The site on this target, a DUF3768 domain-containing protein from Hyphomicrobiales, posed a mixed chemical problem. Its strands carried hydrophobic and aromatic side chains among charged ones, and a neighbouring loop offered backbone groups and both signs of charge. A nanobody had to cover the greasy parts without leaving polar groups buried and unpaired. All structures and outcomes here came from a structural model and, though plausible, are untested predictions.

Target sequence: MKHENTKVIKLNDAFRTSMVGGSYVLTSGIAALSPADLGAVMHKVRTFDAFTEDDDTEGEHECGSFEHNGVQIVWKIDYYDRQIEWHADPEDPETSRVLTIMLASEY

Starting nanobody: QVQLVESGGGLVQAGGSLRLSCAASGSISFIIRMGWYRQAPGKQRELVAAILVDGRLVYADSVKGRFTLSRDNAKNTVYLQMNSLKPEDTAVYYCNVLALGNYWGQGTQVTVSS

A model of the two together, with the target as the first chain:
Amino acid sequence: MKHENTKVIKLNDAFRTSMVGGSYVLTSGIAALSPADLGAVMHKVRTFDAFTEDDDTEGEHECGSFEHNGVQIVWKIDYYDRQIEWHADPEDPETSRVLTIMLASEY
Amino acid sequence: QVQLVESGGGLVQAGGSLRLSCAASGSISFIIRMGWYRQAPGKQRELVAAILVDGRLVYADSVKGRFTLSRDNAKNTVYLQMNSLKPEDTAVYYCNVLALGNYWGQGTQVTVSS
């Protein structure tokens, strides 16, 4: 079985691991964490490699989840046009990626 | 459930000013885009001004230099200062918030008389 949509996977992984080339959104539950917990959560998002079909149903590395201090954390990449008005093609170089990090209870 | 509370519309003479406000409340934990659209009778709803998650401000060409969008950082509230109003600005103005969902206010009428 070949890697499906390899270009999208590379774009998503590069964006998530580098934290460059898009926008990052912390929900209120994540923003309320202590600086140490926030740093640890961000590190786990950047280093995440535990993709499952339940979380990453399209196989494009656009969503994942993990536990931190007994709390389930979800992260998700969404694709928008440059003005964040319409959904956009993840392979379009003009696409604005938005990575949202949230508590599972906020999803 | 997100609720949007709009205010500030009304009737004004050409050349005048109005200030619209929109406060977002309810189960909002984050906002990706927040701002204003407008719709005149028989026309499509169009973007007027928005603030994006990365801090960029977007304005329709027809309102640049006349309208100013601003945000209360302590609240999920945006303001649209509309100066030098023209009859062609007459429309229903809708507050819009993009978060997990895409939410709309009920609209507030702005009427600019000549």
């Amino acid at each position: 079985m070949k890697h499906e949509n390899t270009k999208v996977i590379k774009l998503n992984d590069a964006f998530r691991t580098s934290m460059v080339g898009g926008s990052y959104v912390l929900t209120s539950g994540i923003a309320a964490l202590s600086p140490a917990d926030l740093g640890a959560v961000m590190h786990k998002v950047r280093t995440f490699d535990a993709f499952t079909e339940d979380d990453d149903t399209e196989g494009e590395h656009e969503c994942g989840s993990f536990e931190h201090n007994g709390v389930q954390i979800v992260w998700k990449i969404d694709y928008y046009d440059r003005q964040i008005e319409w959904h956009a093609d993840p392979e379009d170089p003009e696409t604005s990626r938005v990575l949202t990090i949230m508590l599972a209870s906020e999803y | 459930q997100v609720q949007l509370v709009e205010s500030g519309g009304g009737l004004v003479q050409a050349g005048g000013s109005l200030r619209l406000s929109c406060a977002a409340s309810g189960s909002i934990s984050f906002i990706i885009r927040m701002g204003w659209y407008r719709q005149a009778p028989g026309k499509q709803r169009e973007l007027v001004a928005a603030i994006l998650v990365d801090g960029r401000l977007v304005y329709a060409d027809s309102v640049k230099g006349r309208f100013t969008l601003s945000r209360d950082n302590a609240k999920n509230t945006v303001y649209l200062q509309m100066n030098s109003l023209k009859p062609e600005d007459t429309a229903v103005y809708y507050c819009n918030v993009l978060a997990l969902g895409n939410y709309w206010g009920q609209g507030t009428q702005v009427t600019v008389s000549s």

Residues are numbered sequentially along each chain, not by an antibody scheme. Mutations were all in the binder, and each trial was compared with the template, the best design up to that point.

At the start, the binder's CDR1 lay against target Val25, Thr27, Ser28, Val98 and Thr100, and its Leu98 in CDR3 touched target Tyr80. Binder Arg33, Tyr37 and CDR2 held the target loop from Arg82 to Glu85.

## Trial 1: position 52

Changing Leu52 to Phe in CDR2 lowered predicted affinity. The leucine had rested against target Gln83 and Ile84, whereas the variant could not be placed reliably. A rigid ring may have been too bulky beside this loop.

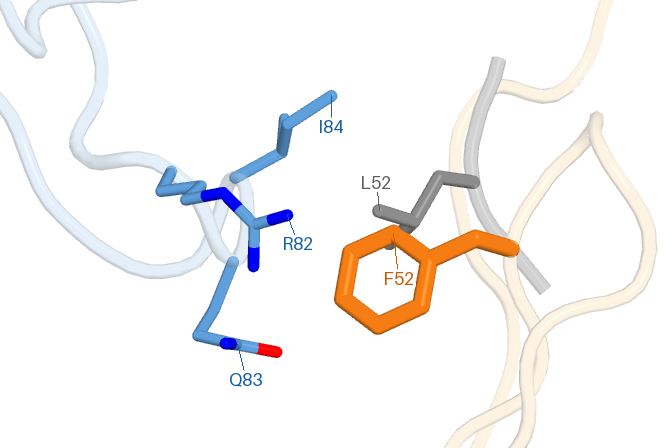
Leu52 to Phe near target Arg82, Gln83 and Ile84, with the old side chain gray, the new one orange and target residues blue. In every panel, a dashed line is a polar contact in that particular model; the text follows the consensus of the predictions, so the two can differ.

## Trial 2: position 54

With Asp54 mutated to Gln in CDR2, the design ranked worse. The aspartate had only grazed target Ser23, and the variant had no dependable binding position. The mutation removed a charge and added length, but so faint a contact did not explain the loss.

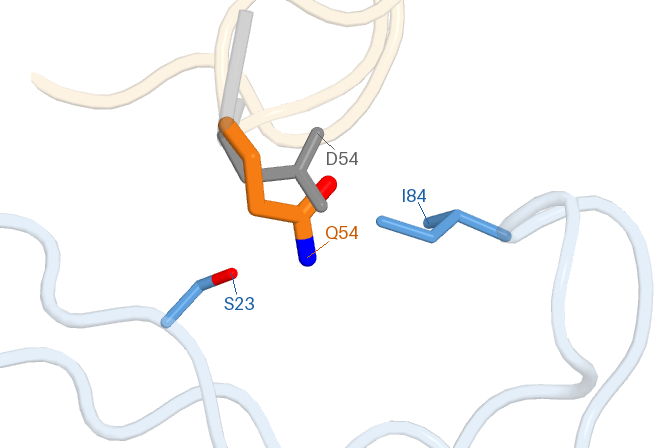
Asp54 to Gln, overlaid on the earlier pose, near target Ser23 and Ile84.

## Trial 3: positions 29, 33, 53 and 56

Ser29 to Arg, Arg33 to Trp, Val53 to Asn and Arg56 to Tyr together brought computed binding down. Ser29 had lain against target Thr27 and Ser28, and Val53 had brushed target Ser23, Val25 and Ile84. Arg33 and Arg56 had hydrogen-bonded to the backbone of target Ile84 and Arg82, respectively. The variant's placement was uncertain, and no single mutation could be blamed.

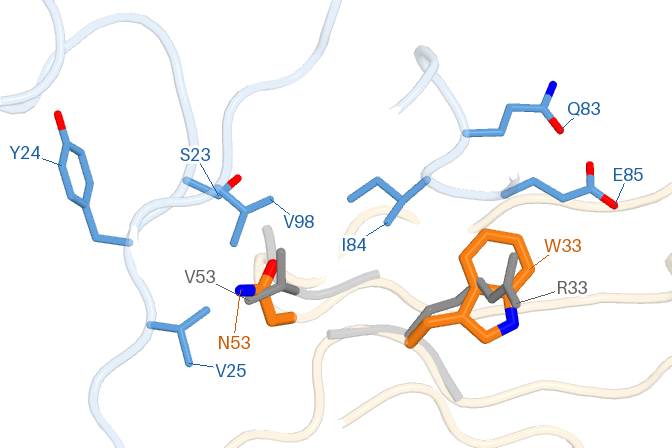
Arg33 to Trp and Val53 to Asn, overlaid on the earlier pose, near target Val25, Gln83, Ile84 and Glu85.

## Trial 4: position 100

Mutating Leu100 to Phe in CDR3 raised predicted affinity. The leucine had scarcely reached target Glu106 and Tyr107, but the phenylalanine settled against both and against target Met102. Binder Ser29 also met target Glu106. A broad ring probably suited the methionine and tyrosine surfaces, and this design became the template.

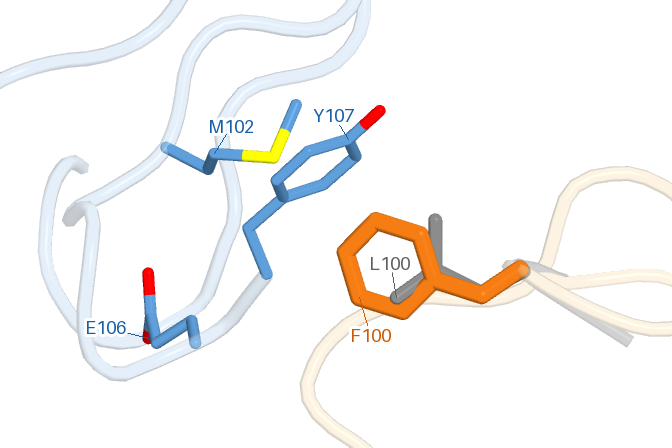
Leu100 to Phe near target Met102, Glu106 and Tyr107.

## Trial 5: positions 33, 52, 56 and 58

A variant combining Arg33 to Lys, Leu52 to Tyr, Arg56 to Ile and Val58 to Ile ranked far worse. All four original residues had touched the target's Arg82 to Glu85 loop, the arginines through hydrogen bonds to its backbone. No credible complex emerged, perhaps because so much of that grip changed at once.

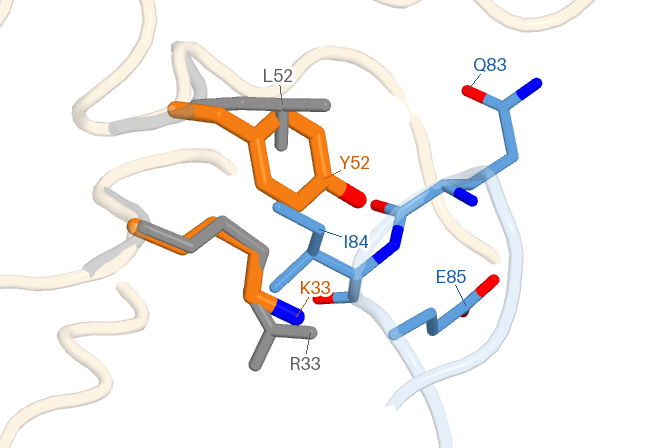
Leu52 to Tyr and Arg33 to Lys, overlaid on the earlier pose, near target Gln83, Ile84 and Glu85.

## Trial 6: position 53

Computed binding went down sharply when Val53 was changed to Leu in CDR2. The valine had made only glancing contact with target Ser23, Val25 and Ile84, and the variant found no reliable fit. The contacts left the size of the loss unexplained, though a longer side chain may have lacked room.

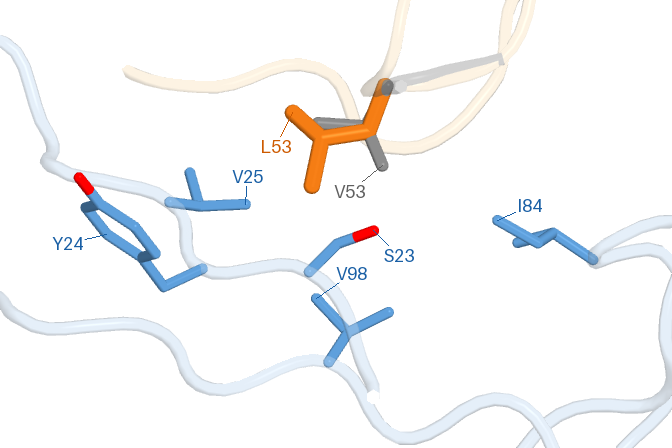
Val53 to Leu, overlaid on the earlier pose, near target Ser23, Val25, Ile84 and Val98.

## Trial 7: position 58

Val58 to Leu in CDR2 left predicted affinity about level. Both side chains lay against target Gln83, so the extra carbon seemed to add little. A salt bridge appeared between binder Arg33 and target Glu85, but the template was kept.

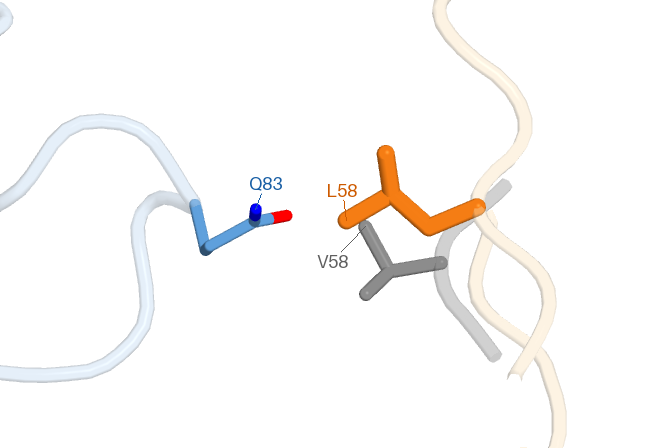
Val58 to Leu beside target Gln83.

## Trial 8: position 102

Replacing Asn102 with His in CDR3 was expected to enhance affinity greatly. The asparagine had no lasting target contact, while the histidine hydrogen-bonded to the backbone of target Glu85 and lay against target Trp86. Its ring, both polar and aromatic, plausibly served the two partners at once.

Binder Arg33 traded its hydrogen bond to the target Ile84 backbone for a salt bridge with target Glu85, and binder Ile32 and Leu98 closed onto Ile84. His102 joined Phe100 in the template.

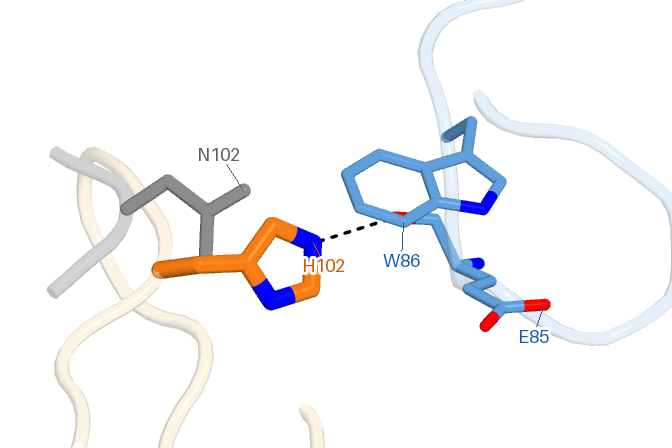
Asn102 to His near target Glu85 and Trp86.

## Trial 9: position 58

The design with Val58 changed to Thr ranked worse. Threonine hardly touched target Gln83, which binder Leu52 also released. Binder Arg33 lost its salt bridge and returned to the target Ile84 backbone. Swapping a methyl for a hydroxyl probably weakened nonpolar packing against the glutamine.

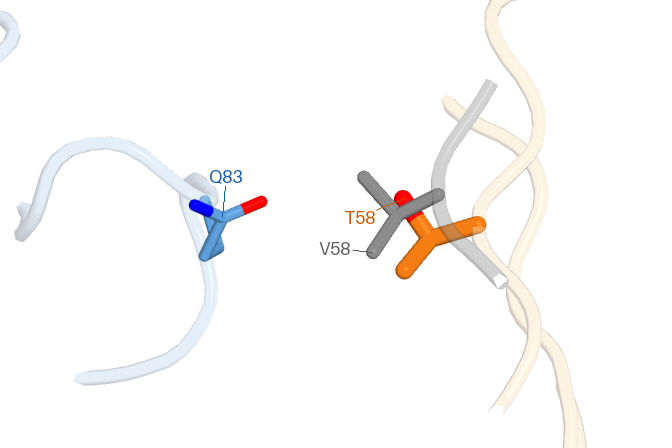
Val58 to Thr beside target Gln83.

## Trial 10: position 58

Val58 to Leu, now in the presence of His102, left computed binding essentially unchanged. Leucine kept the valine's contact with target Gln83, suggesting that nonpolar character mattered more than size. Val58 stayed in the template.

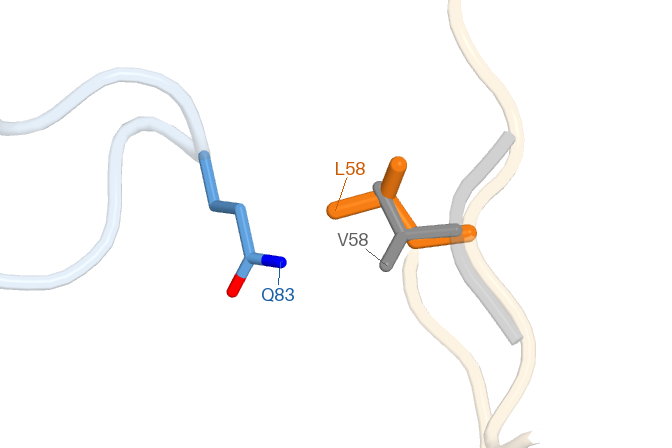
Val58 to Leu next to target Gln83.

## Trial 11: position 29

Predicted affinity was lower with Ser29 mutated to Glu in CDR1. The serine had touched target Thr27 and Glu106 and shared a backbone hydrogen bond with target Ser28. Glutamate kept the Thr27 contact but lost that bond and brought its negative charge near Glu106. Repulsion probably shifted CDR1, where binder Phe30 left target Val25 for target Met102 and Glu106.

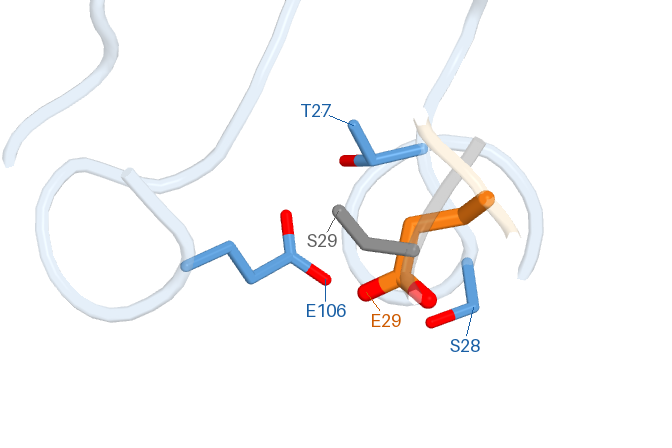
Ser29 to Glu near target Thr27, Ser28 and Glu106.

## Trial 12: position 33

Arg33 to Lys in CDR1 was expected to reduce affinity substantially. The arginine had lain along target Glu85 and formed a salt bridge with it, whereas lysine touched target Ile84 and bonded to its backbone. Positive charge alone was apparently insufficient, and arginine's reach and flat, multi-donor tip probably fitted the loop better.

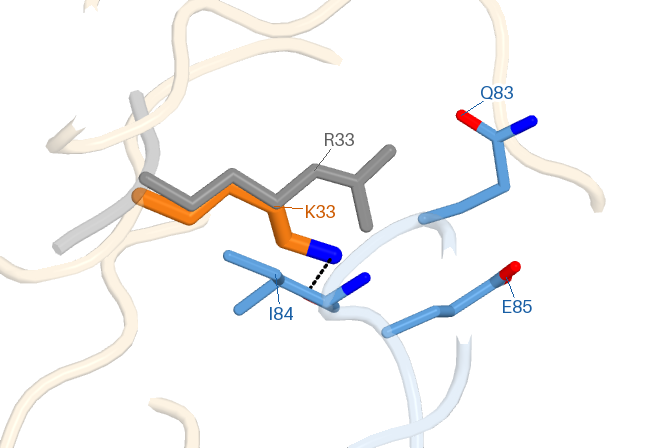
Arg33 to Lys near target Gln83, Ile84 and Glu85.

## Trial 13: position 33

When Arg33 was changed to His, the design ranked far worse. The arginine had paired with target Glu85, and without it the binder could not be positioned with confidence. Histidine, shorter and mostly neutral, was likely a poor partner for that carboxylate.

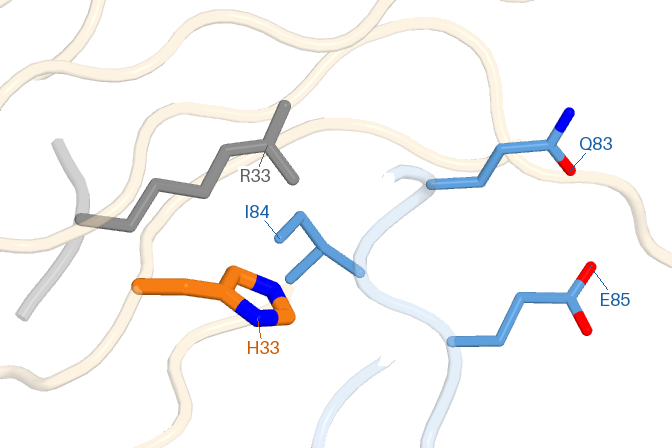
Arg33 to His near target Gln83, Ile84 and Glu85.

## Trial 14: positions 32, 57, 58 and 101

Computed binding went up with the combination of Ile32 to Thr, Leu57 to Thr, Val58 to Leu and Gly101 to Thr. Ile32 had touched target Val25, Tyr80 and Ile84, while the smaller threonine met target Val98. Leu58 kept the contact with target Gln83, and positions 57 and 101 had no persistent contact before or after.

Binder Val53 gained contact with target Val25, binder Asp54 with target Ile84, and binder Phe100 with target Lys76, suggesting that the interface had resettled. Val58 to Leu had been neutral alone, and the other mutations were not separated, so none could take the credit. All four entered the template.

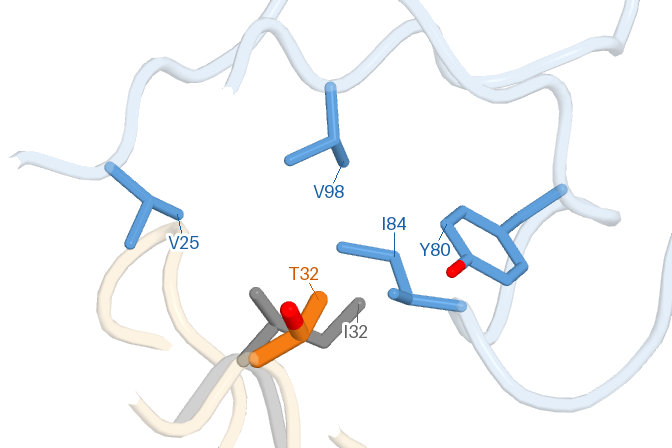
Ile32 to Thr near target Val25, Tyr80, Ile84 and Val98.

## Trial 15: position 58

With Leu58 changed to Ile, the design ranked about the same. Either isomer rested on target Gln83, so branching seemed unimportant here. The template retained Leu58.

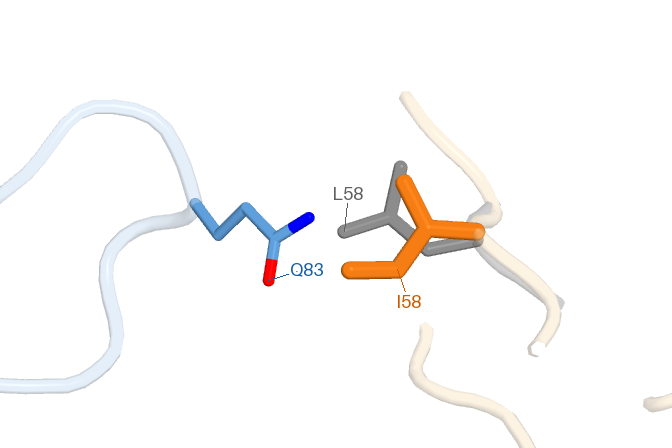
Leu58 to Ile beside target Gln83.

## Trial 16: position 54

Mutating Asp54 to Asn lowered predicted affinity. The aspartate had lain against target Ile84, while asparagine only skimmed it and target Ser23. Both amides tried here had fared worse, hinting that the carboxylate mattered, although no charged partner was seen to explain why.

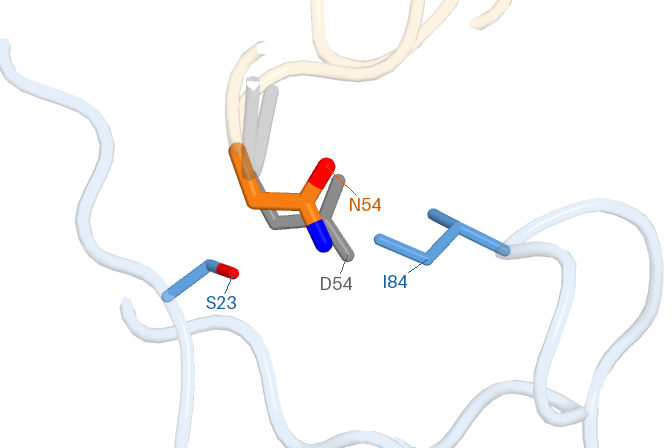
Asp54 to Asn near target Ser23 and Ile84.

## Trial 17: position 102

Changing His102 back to Asn sent computed binding steeply down. The hydrogen bond to the target Glu85 backbone and the contact with target Trp86 both vanished. Binder Val53 and Asp54 also loosened, and Arg33 lost a hydrogen bond to the target Gln83 backbone. The histidine therefore appeared to steady the wider interface.

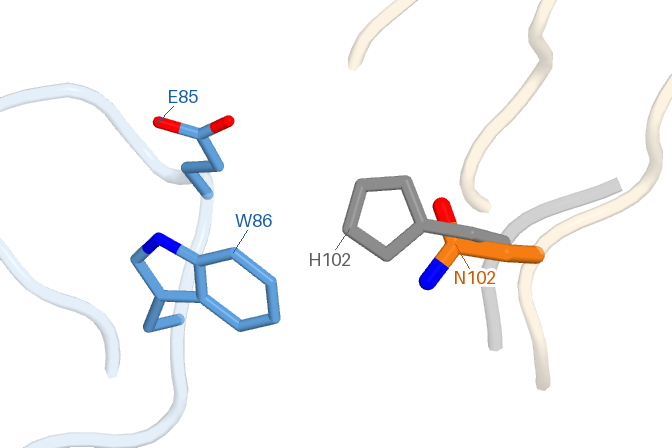
His102 to Asn near target Glu85 and Trp86.

## Trial 18: positions 29, 33, 53 and 102

Together, Ser29 to Arg, Arg33 to His, Val53 to Ile and His102 to Phe gave much lower predicted affinity. Ser29 had bonded to the target Ser28 backbone, Val53 had touched target Val25, and Arg33 and His102 had both held target Glu85. No trustworthy arrangement was found for the variant. Arg33 to His had been very costly alone, so the other mutations could not be judged.

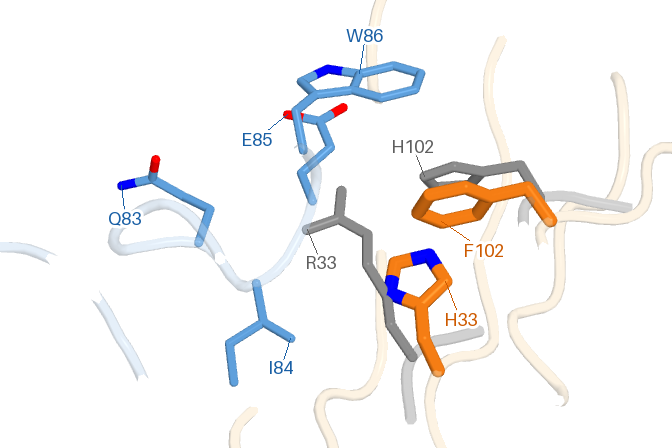
His102 to Phe and Arg33 to His, overlaid on the earlier pose, near target Gln83, Ile84, Glu85 and Trp86.

## Trial 19: position 100

Returning Phe100 to Leu was expected to reduce affinity. The ring had spanned target Lys76, Asp78, Thr100, Met102 and Tyr107, whereas leucine reached only Tyr107. The smaller side chain presumably left much of that surface uncovered.

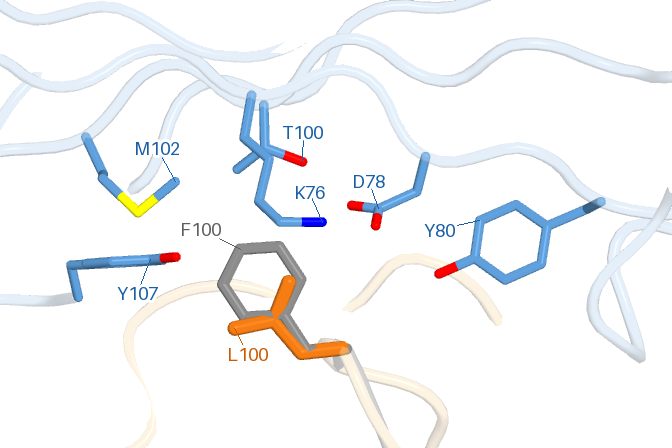
Phe100 to Leu near target Lys76, Asp78, Thr100, Met102 and Tyr107.

## The resulting design

The best design came from trial 14. It ranked far better than the start, with a confidently predicted interface, and carried Ile32 to Thr, Leu57 to Thr, Val58 to Leu, Leu100 to Phe, Gly101 to Thr and Asn102 to His.

Final nanobody: QVQLVESGGGLVQAGGSLRLSCAASGSISFITRMGWYRQAPGKQRELVAAILVDGRTLYADSVKGRFTLSRDNAKNTVYLQMNSLKPEDTAVYYCNVLAFTHYWGQGTQVTVSS

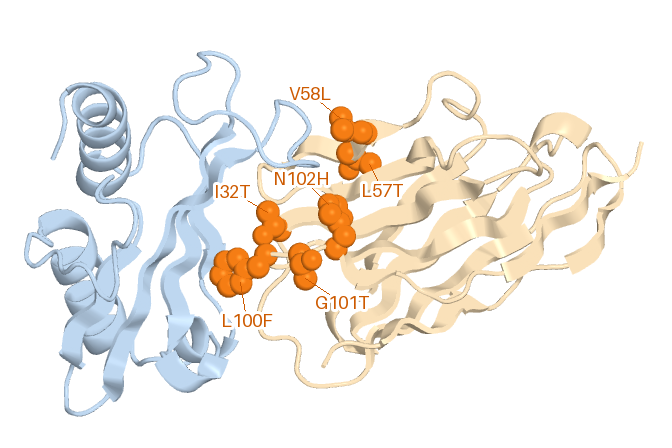
The whole final complex, with the target pale blue, the binder pale orange and side chains that differ from the start as orange spheres.

## What the target wanted

Above all, the predictions favored a close hold on the target loop from Arg82 to Trp86. Binder Arg33 supplied a salt bridge to target Glu85, and binder His102 combined a bond to that residue's backbone with ring contact on target Trp86. Binder Tyr37 and Arg56 added hydrogen bonds to the loop, though neither was tested alone.

On the target's strands, the predictions favored an aromatic ring at binder position 100, covering target Met102 and Tyr107, with binder Phe30 and Leu98 supplying further hydrophobic contact. CDR2 did best with Leu52, Val53 and Asp54, while position 58 accepted Val, Leu or Ile.

The changes to avoid were Lys or His in place of binder Arg33, Asn at 102, Leu at 100, added bulk at 52 or 53, an amide at 54, Thr at 58, and a negative charge at 29, which faced the target's Glu106.